# Redesigning a minibinder for an Hpt domain-containing protein

The target is an Hpt domain-containing protein from Alloalcanivorax.

Target sequence: MQEPAVLNDGVIAELRDIMGGDFETLVESYRQDGRQRLDALQQAIREGHAEGVRQQAHSFKGSSGNLGAQRVSALCLEMEQLARDDQVDAAGDRLAALEQAFEESCQALGAQPA

Starting binder: SSSSKAQEVLAAILEKKRKKALKLVKEFSQEDLEALIDELAEKMPEIPSSVLSEVAAVLREIGKKVKDKKLKERFKKLKKIFQKKFIESIYNN

Computed backbone of the complex, before any changes:
């Protein structure tokens, strides 16, 4: 595996501490938002809409990085860069890996209750 | 001054210099912590979403060191402001 770990454990530990009882709310918010962004990315890729891909990847990169979902964030960075270069099909080649990383992140976050 | 030290921590946060920010806070007196809590509460609306993970790390370090009961209450209010901002950042990023 040439990818970063799914989660940044240090960031997650800090967030569990600071968010307290709101950590589960944060994780559920991320889960729902990420699902919506994956759907939007798929649609933008089907349409060949490079700016749509770039915007969604940029936003998903930011929220994922803040949460400690570093594999998702790294894939979003790749997709954002490809979309910026108008390489929508190449960005689309990353979508399956992105979805898998997102699902693994959500699973790992749900297995670590506050 | 304590205000100047608090501004230095915020600058480190904004530059994504996590280790520098934490090193500074580890040396803070209770008066320095008070100034930092106040600075973060005042500036939270202006802090970009991109550095919220750095803010969280600093808040955790503050929580380890705050001792005064009134300051702990102000810190709890700061944490609530941060918690809301972080959750909202998921949707507005």
């Amino acid at each position: 595996m040439q990818e970063p770990a799914v989660l940044n454990d240090g960031v997650i530990a800090e967030l569990r501490d600071i968010m307290g009882g709101d950590f589960e709310t944060l994780v559920e918010s991320y889960r729902q938002d990420g699902r919506q962004r994956l759907d939007a990315l798929q649609q933008a890729i089907r349409e060949g809409h490079a700016e749509g891909v770039r915007q969604q990847a940029h936003s998903f990169k930011g929220s994922s990085g803040n949460l400690g979902a570093q594999r998702v964030s790294a894939l979003c960075l790749e997709m954002e860069q490809l979309a910026r270069d108008d390489q929508v099909d190449a960005a689309g080649d990353r979508l399956a890996a992105l979805e898998q990383a997102f699902e693994e992140s959500c699973q790992a976050l749900g297995a670590q209750p506050a | 001054s304590s205000s100047s030290k608090a501004q230095e921590v915020l600058a480190a946060i904004l530059e994504k210099k996590r280790k520098k920010a934490l090193k500074l806070v580890k040396e803070f007196s209770q008066e320095d912590l008070e100034a930092l809590i106040d600075e973060l509460a005042e500036k939270m609306p202006e802090i970009p979403s991109s550095v919220l993970s750095e803010v969280a790390a600093v808040l955790r370090e503050i929580g380890k060191k705050v001792k005064d009961k009134k300051l702990k209450e102000r810190f709890k209010k700061l944490k609530k402001i941060f918690q809301k901002k972080f959750i909202e950042s998921i949707y507005n990023n």

Every structure and binding outcome here is a computational prediction, and none is an experimental measurement.

## 1. L52F and R60K

The starting binder is the first template, the design that mutants are made from and compared with. What happens when its helix 4 receives L52F and R60K?

Result: The mutant is predicted to bind worse and is set aside. Arg60 lies against target Glu14, Asp17 and Ile18 and forms a salt bridge with Asp17, whereas Lys60 keeps only the packing with Asp17. Position 52 grazes target Asn66 either way, so the reduced coverage at 60 is the likelier cause.

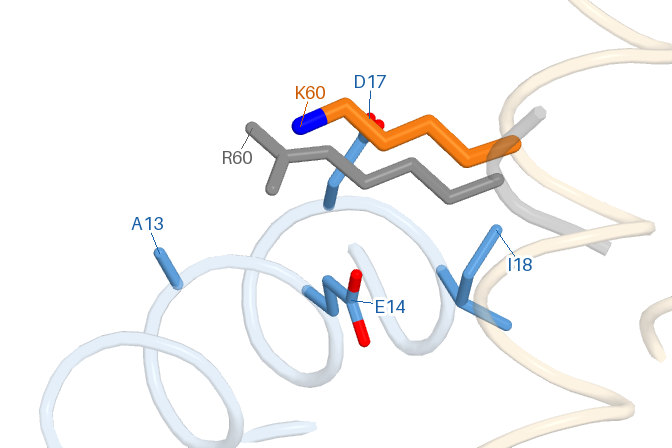
R60K, with the old side chain in gray, the new one in orange and target Ala13, Glu14, Asp17 and Ile18 in blue. These views use one predicted model apiece and draw its polar contacts as dashes; a bond that most other predictions lack is treated as absent in the text.

## 2. Q83R

How does Q83R, which adds a positive charge to binder helix 5, fare?

Result: Predicted affinity increases, and this mutant becomes the template. Like the glutamine, Arg83 hydrogen-bonds to the backbone of target Ile18 and rests on Met19, but it also reaches Asp22. A longer, positive side chain plausibly suits this acidic edge of a hydrophobic patch.

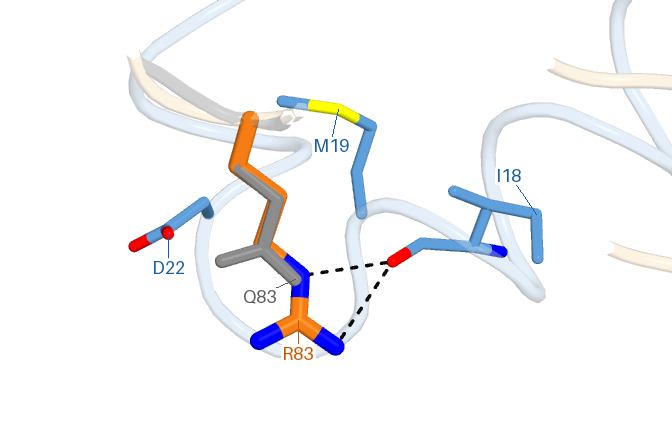
Q83R beside target Ile18, Met19 and Asp22.

## 3. L52A and L59F

What if one helix 4 leucine shrinks and another grows, through L52A and L59F?

Result: The pair ranks far lower and is dropped. Ala52 gives up a faint contact with target Asn66, while Phe59 meets target Ile18 as the leucine does. Farther away, binder Asn93 loses a backbone hydrogen bond to target Ser59. Either substitution may disturb how the binder sits.

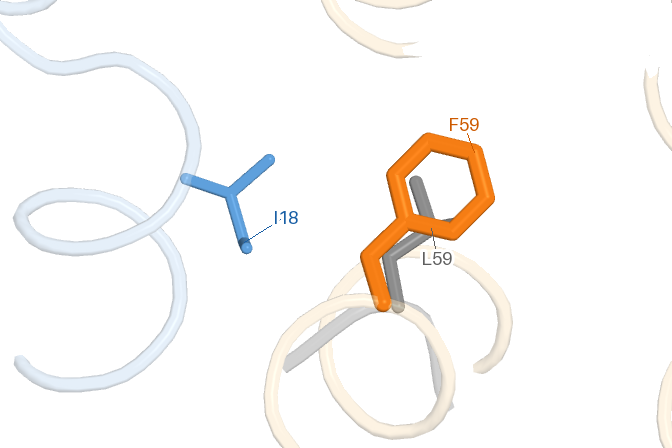
L59F next to target Ile18.

## 4. L52W and R83F

What comes of two aromatic substitutions, L52W in helix 4 and R83F in helix 5?

Result: Predicted binding is much worse, so the template stays. No reliable binding pose emerges. Phenylalanine cannot supply arginine's side-chain hydrogen bonding near target Ile18 or its charge near Asp22, though the bulky Trp52 could also be responsible.

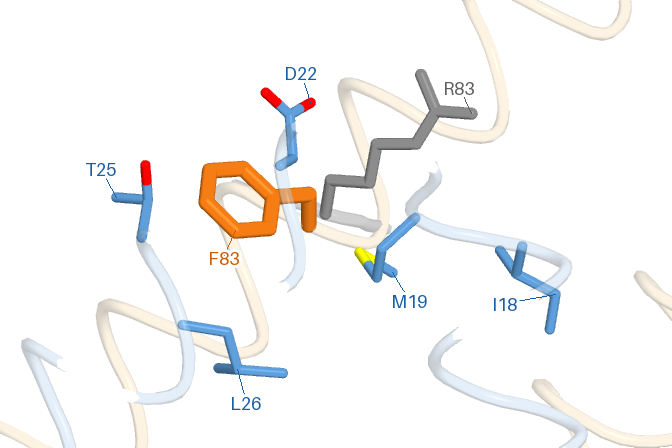
R83F with target Ile18, Met19, Asp22, Thr25 and Leu26.

## 5. S49T

Does S49T, an extra methyl group in the loop before binder helix 4, make a difference?

Result: The mutant ranks about level, and Ser49 is retained. Both residues hydrogen-bond to target Asn66 through their own backbone, which probably makes the side chain's identity secondary.

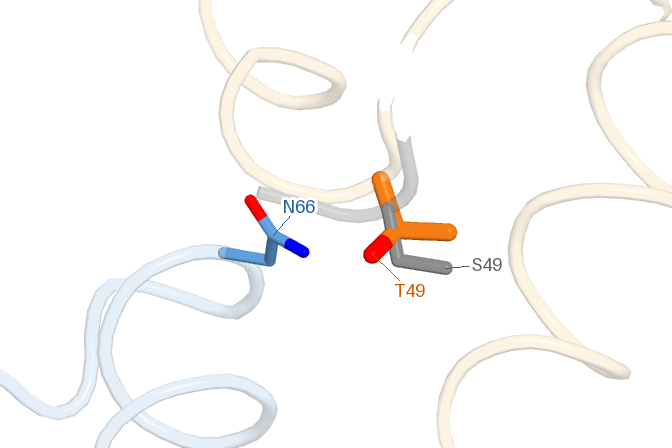
S49T alongside target Asn66.

## 6. R18K and K79F

How does the binder respond to R18K in helix 2 combined with K79F in helix 5?

Result: It underperforms badly in silico, and neither substitution is kept. In the template, binder Arg18 forms a salt bridge with target Glu14, and Lys79 brushes target Ile18. The mutant cannot be placed with confidence, so its contacts offer no explanation.

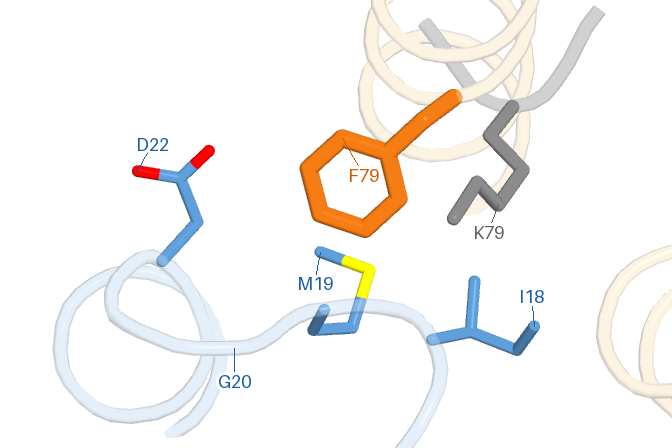
K79F near target Ile18, Met19, Gly20 and Asp22.

## 7. S50H, R83Y and I90S

What follows when the loop substitution S50H accompanies R83Y and I90S in helix 5?

Result: Predicted affinity decreases sharply, leaving the template unchanged. Ser50 hardly meets target Asn66, but Arg83 bonds to the target backbone and Ile90 nestles among target Leu26, Ser29, Tyr30 and Asp33. Replacing those two well-engaged residues may be the cost, although the mutant's pose is too uncertain to tell.

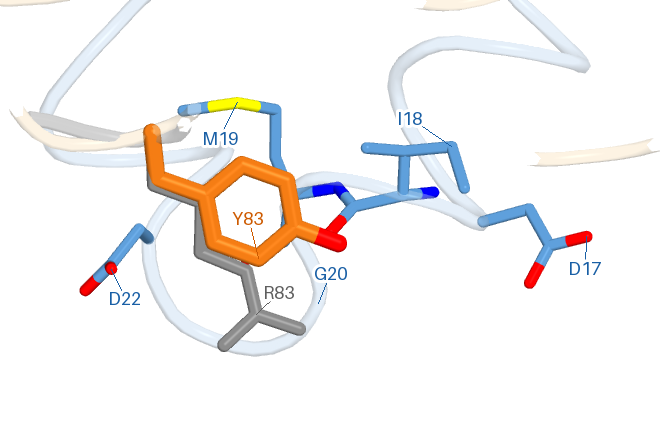
R83Y, with the mutant overlaid on the template's pose, near target Asp17, Ile18, Met19, Gly20 and Asp22.

## 8. K79R and I87N

Where do K79R and I87N, both in helix 5, leave the design?

Result: It ranks much lower and is discarded. Arg79 turns a glancing contact with target Ile18 into packing and a hydrogen bond to its backbone, and binder Arg83 gains a salt bridge with target Asp22. However, Ile87 covers target Met19, Thr25 and Leu26, while Asn87 only skims Leu26 and Ser29. The lost hydrophobic packing seems to outweigh the polar gains.

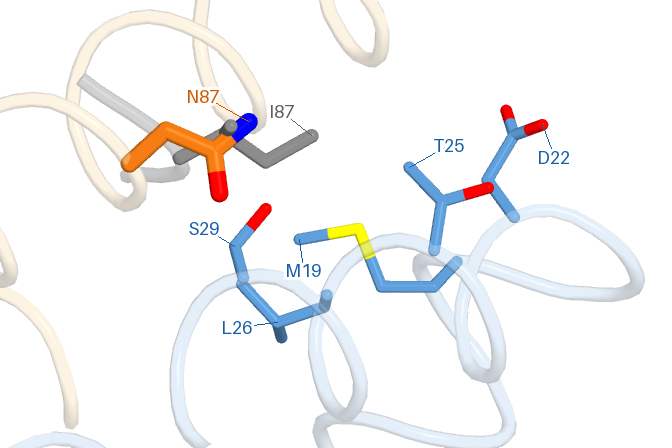
I87N among target Met19, Asp22, Thr25, Leu26 and Ser29.

## 9. L59K, K79V and N93L

What is the effect of L59K in helix 4, K79V in helix 5 and N93L at the binder's C-terminus?

Result: The trio is predicted to diminish binding greatly and is not adopted. No dependable pose is found. Lys59 puts a charge where leucine meets the nonpolar target Ile18, and Leu93 removes the amide from a residue that hydrogen-bonds to target Ser59 and lies against Gly62 and Ser63. Either could matter more than the peripheral change at 79.

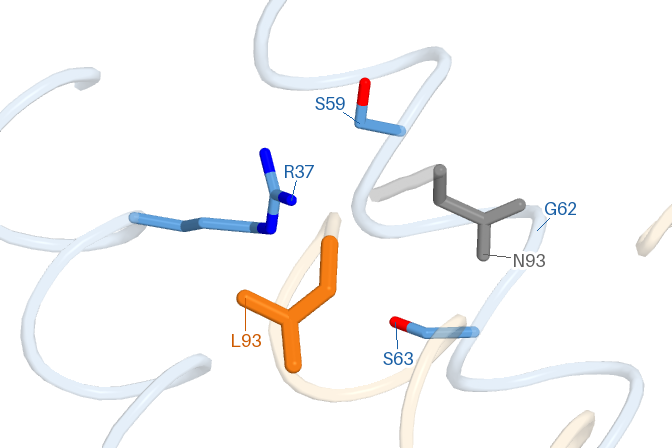
N93L, with the mutant superimposed on the template's pose, beside target Arg37, Ser59, Gly62 and Ser63.

## 10. R18Y, R60A and I90M

How do R18Y, R60A and I90M, in binder helices 2, 4 and 5 respectively, work together?

Result: The mutant is predicted to bind worse, and the template stands. The salt bridges to target Glu14 and Asp17 both vanish: Tyr18 makes no lasting contact, and Ala60 reaches only target Ile18. Met90 trades target Asp33 for Ser63, and binder Asn93 stops packing against target Ser59. These losses cannot be weighed separately.

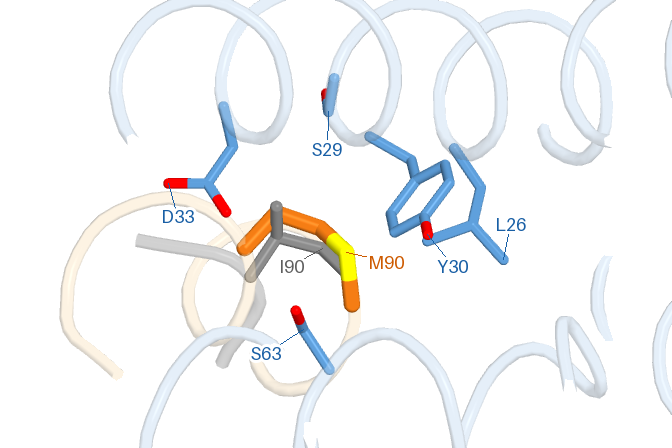
I90M amid target Leu26, Ser29, Tyr30, Asp33 and Ser63.

## 11. A57G and F86S

What happens when two residues get smaller, with A57G in helix 4 and F86S in helix 5?

Result: Predicted affinity is essentially unchanged, and the template is kept. Position 57 stays at the fringe of target Glu14. Phe86 contacts target Leu15, Leu26, Asn66 and Leu67, whereas Ser86 meets only Met19. The contacts do not explain why losing the ring is tolerated.

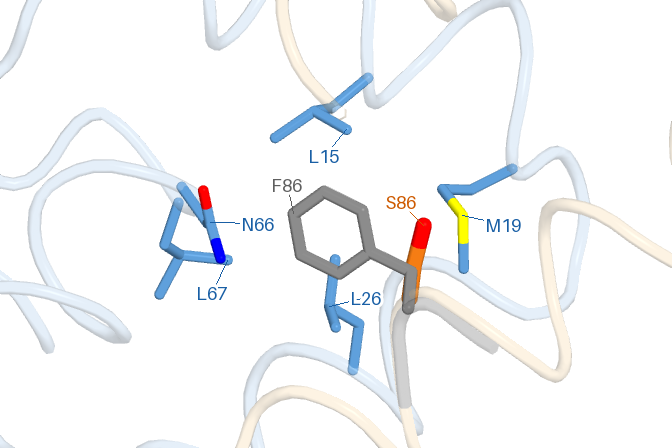
F86S with target Leu15, Met19, Leu26, Asn66 and Leu67.

## 12. S49Y, L52M and Y91S

What do the loop substitutions S49Y and Y91S do alongside L52M in helix 4?

Result: The mutant outperforms the template in silico, and all three substitutions carry forward. Tyr49 preserves the backbone hydrogen bond to target Asn66. Where Leu52 scarcely reaches that asparagine, Met52 packs against it and adds a backbone hydrogen bond. Binder Phe86 also gains contact with target Met19.

Ser91 gives up the tyrosine's hydrogen bond to target Ser29 and its packing there and at Asp33, only grazing Asp33 and Arg37. Flexible methionine may allow a closer fit around Asn66, but no mutant tests it alone.

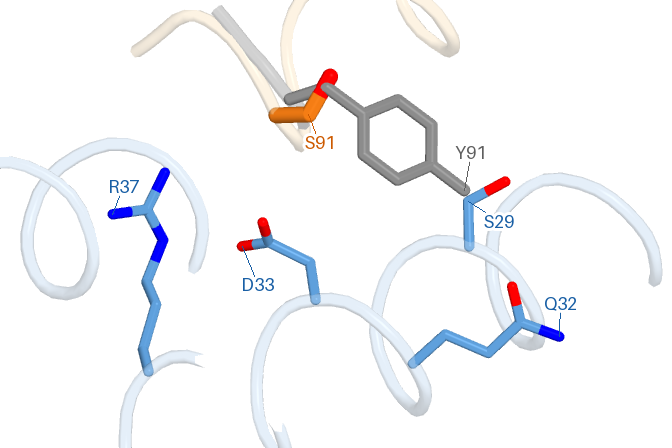
Y91S near target Ser29, Gln32, Asp33 and Arg37.

## 13. R60K and F82Y

How does the new template take R60K in helix 4 with F82Y in helix 5?

Result: Predicted affinity falls steeply, and both are rejected. Lys60 loses the salt bridge to target Asp17 and barely reaches the patch that arginine covers. Tyr82 keeps the phenylalanine's contact with target Ile18. Binder Met52 and Ser53 lose their backbone hydrogen bonds to target Asn66, and Met52 its packing too, suggesting that helix 4 sits less snugly.

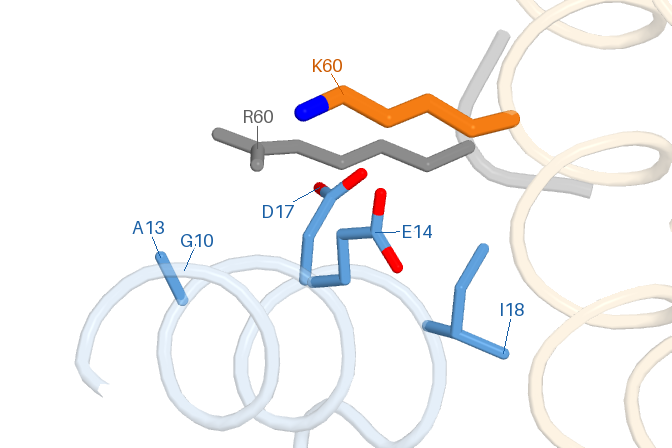
R60K facing target Gly10, Ala13, Glu14, Asp17 and Ile18.

## 14. I90K

What does I90K alone do near the end of helix 5?

Result: It is predicted to diminish binding, so Ile90 stays. Lysine retains contact with target Ser29 but loses Leu26, Tyr30 and Asp33. Binder Tyr49, Phe82 and Ile87 pick up target Ser63, Met19 and Asp22, respectively, without making up the difference. Despite the nearby aspartate, this site appears to prefer compact nonpolar bulk.

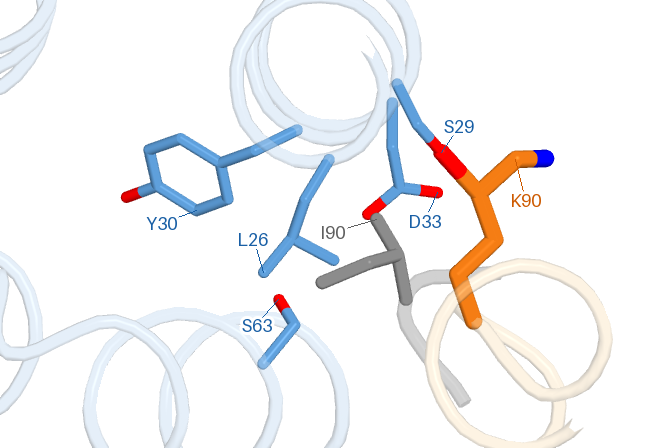
I90K among target Leu26, Ser29, Tyr30, Asp33 and Ser63.

## 15. S50D and I87Y

How does an acidic loop substitution, S50D, combine with I87Y in helix 5?

Result: The mutant ranks far below the template and goes no further. Tyr87 keeps the isoleucine's partners and adds a hydrogen bond to the backbone of target Asp22, while binder Phe86 and Ile90 gain target Leu67 and Ser63, respectively. Position 50 remains marginal at target Asn66, but Met52 and Ser53 lose their hydrogen bonds there, and Ser53 its packing. The larger ring or the new charge may unsettle that attachment.

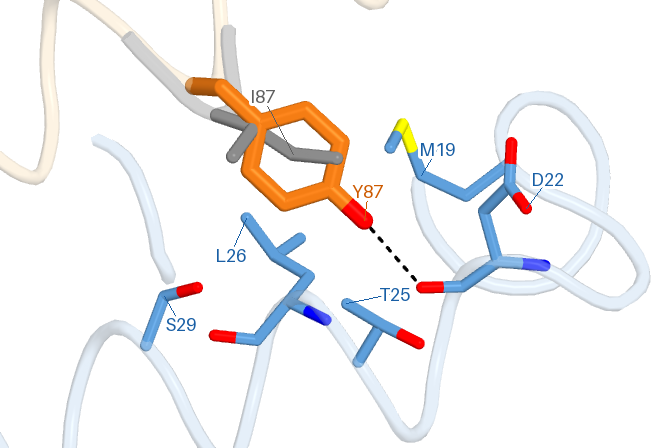
I87Y beside target Met19, Asp22, Thr25, Leu26 and Ser29.

## 16. R60W and S91P

What about R60W in helix 4, paired with S91P in the binder's tail?

Result: The pair is predicted to boost binding and enters the template. Trp60 forfeits the salt bridge but still spans target Glu14, Asp17 and Ile18, suggesting that coverage matters more than charge. Pro91 replaces serine's faint contacts with a backbone hydrogen bond to target Arg37, perhaps by stiffening the tail. Binder Phe86 loses target Met19. Either substitution could account for the gain.

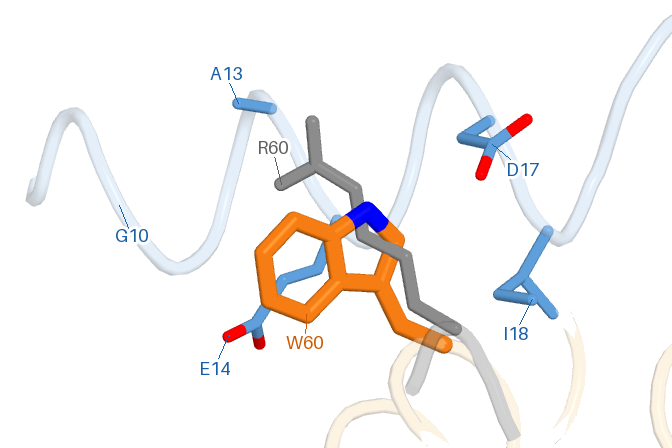
R60W against target Gly10, Ala13, Glu14, Asp17 and Ile18.

## 17. L59E, F82W and I90V

How does the design fare with L59E in helix 4 plus F82W and I90V in helix 5?

Result: It is predicted to bind far worse and is set aside. The binder adopts a different pose. Positions 59 and 82 both leave target Ile18, with Glu59 finding no stable partner and Trp82 moving to target Met19 and Leu26. Val90 leaves the isoleucine's site for target Gly62 and Ser63. A charge facing Ile18 is one plausible trigger.

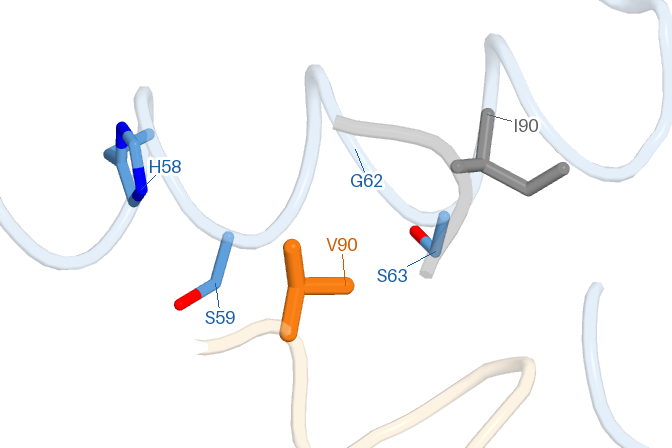
I90V, with the old binder laid onto the new pose, near target His58, Ser59, Gly62 and Ser63.

## 18. W60Y

Does exchanging one aromatic ring for another in helix 4, W60Y, matter?

Result: The two designs perform about equally in silico, and Trp60 remains. Tyrosine covers the same target residues, Glu14, Asp17 and Ile18, which supports the idea that a broad, flat group suits this surface.

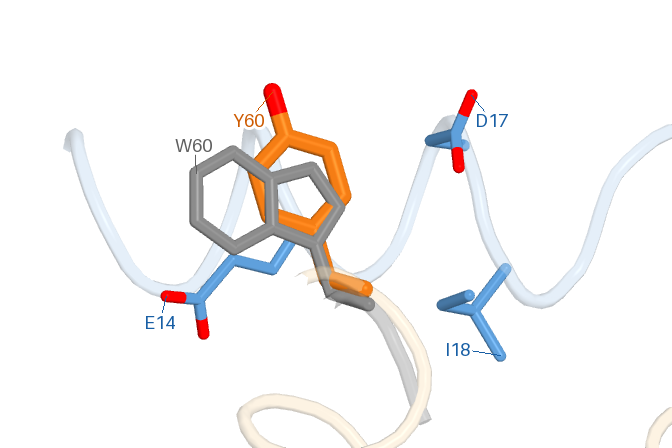
W60Y over target Glu14, Asp17 and Ile18.

## 19. I90L

What happens when I90L moves the branch point of this helix 5 side chain?

Result: Predicted affinity decreases, and isoleucine is retained. Leu90 keeps target Ser29 and Tyr30 but exchanges Leu26 and Asp33 for Ser63. Binder Pro91 and Asn93 lose their backbone hydrogen bonds to target Arg37 and Ser59, and Met52 its packing on target Asn66, although Tyr49 and Phe82 gain contacts. Isoleucine's shape probably both fits the site and positions the tail.

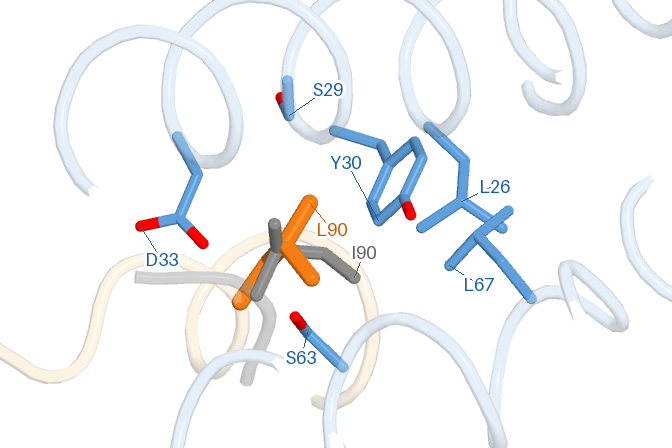
I90L surrounded by target Leu26, Ser29, Tyr30, Asp33, Ser63 and Leu67.

## What this target wants from a binder

The best design is mutant 16, which carries S49Y, L52M, R60W, Q83R and Y91P relative to the starting binder. It ranks far higher than that binder, and its interface is predicted with confidence.

Final sequence: SSSSKAQEVLAAILEKKRKKALKLVKEFSQEDLEALIDELAEKMPEIPYSVMSEVAAVLWEIGKKVKDKKLKERFKKLKKIFRKKFIESIPNN

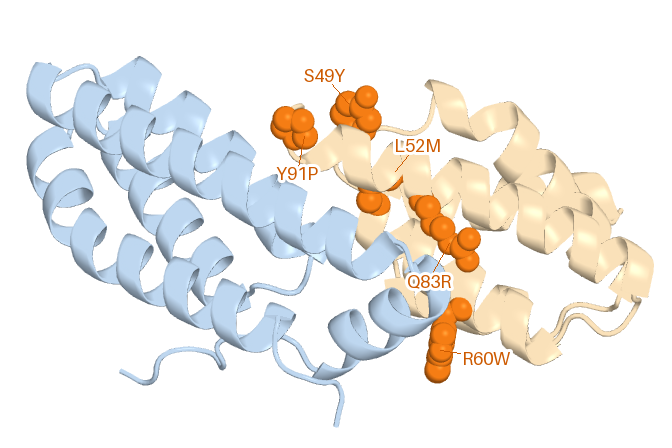
The final complex, with the target in pale blue, the binder in pale orange and side chains that differ from the start as orange spheres.

The predictions favor a well-fitted hydrophobic center. Binder Ile90 has the clearest support, since even leucine ranks lower in its site by target Leu26 and Tyr30. Combined substitutions also suggest keeping Ile87 against target Met19 and Leu26, and Leu59 and Phe82 against target Ile18. Binder Phe86 appears more replaceable than its contacts imply.

At the acidic rim, the models favor a broad side chain at binder position 60, with tryptophan and tyrosine about equal, and arginine at 83 to reach target Asp22 while bonding to the target backbone. Binder Arg18 retains its salt bridge with target Glu14, though its value is never tested alone. Backbone hydrogen bonds complete the interface, from binder positions 49, 52 and 53 to target Asn66, and from Pro91 and Asn93 to target Arg37 and Ser59.

The predictions argue against lysine or leucine at binder position 90 and, less directly, against a charge at 59, lysine or alanine at 60, aromatics at 83, and asparagine or tyrosine at 87. They also disfavor new polar contacts that come at the expense of the central packing or the backbone bonds to target Asn66.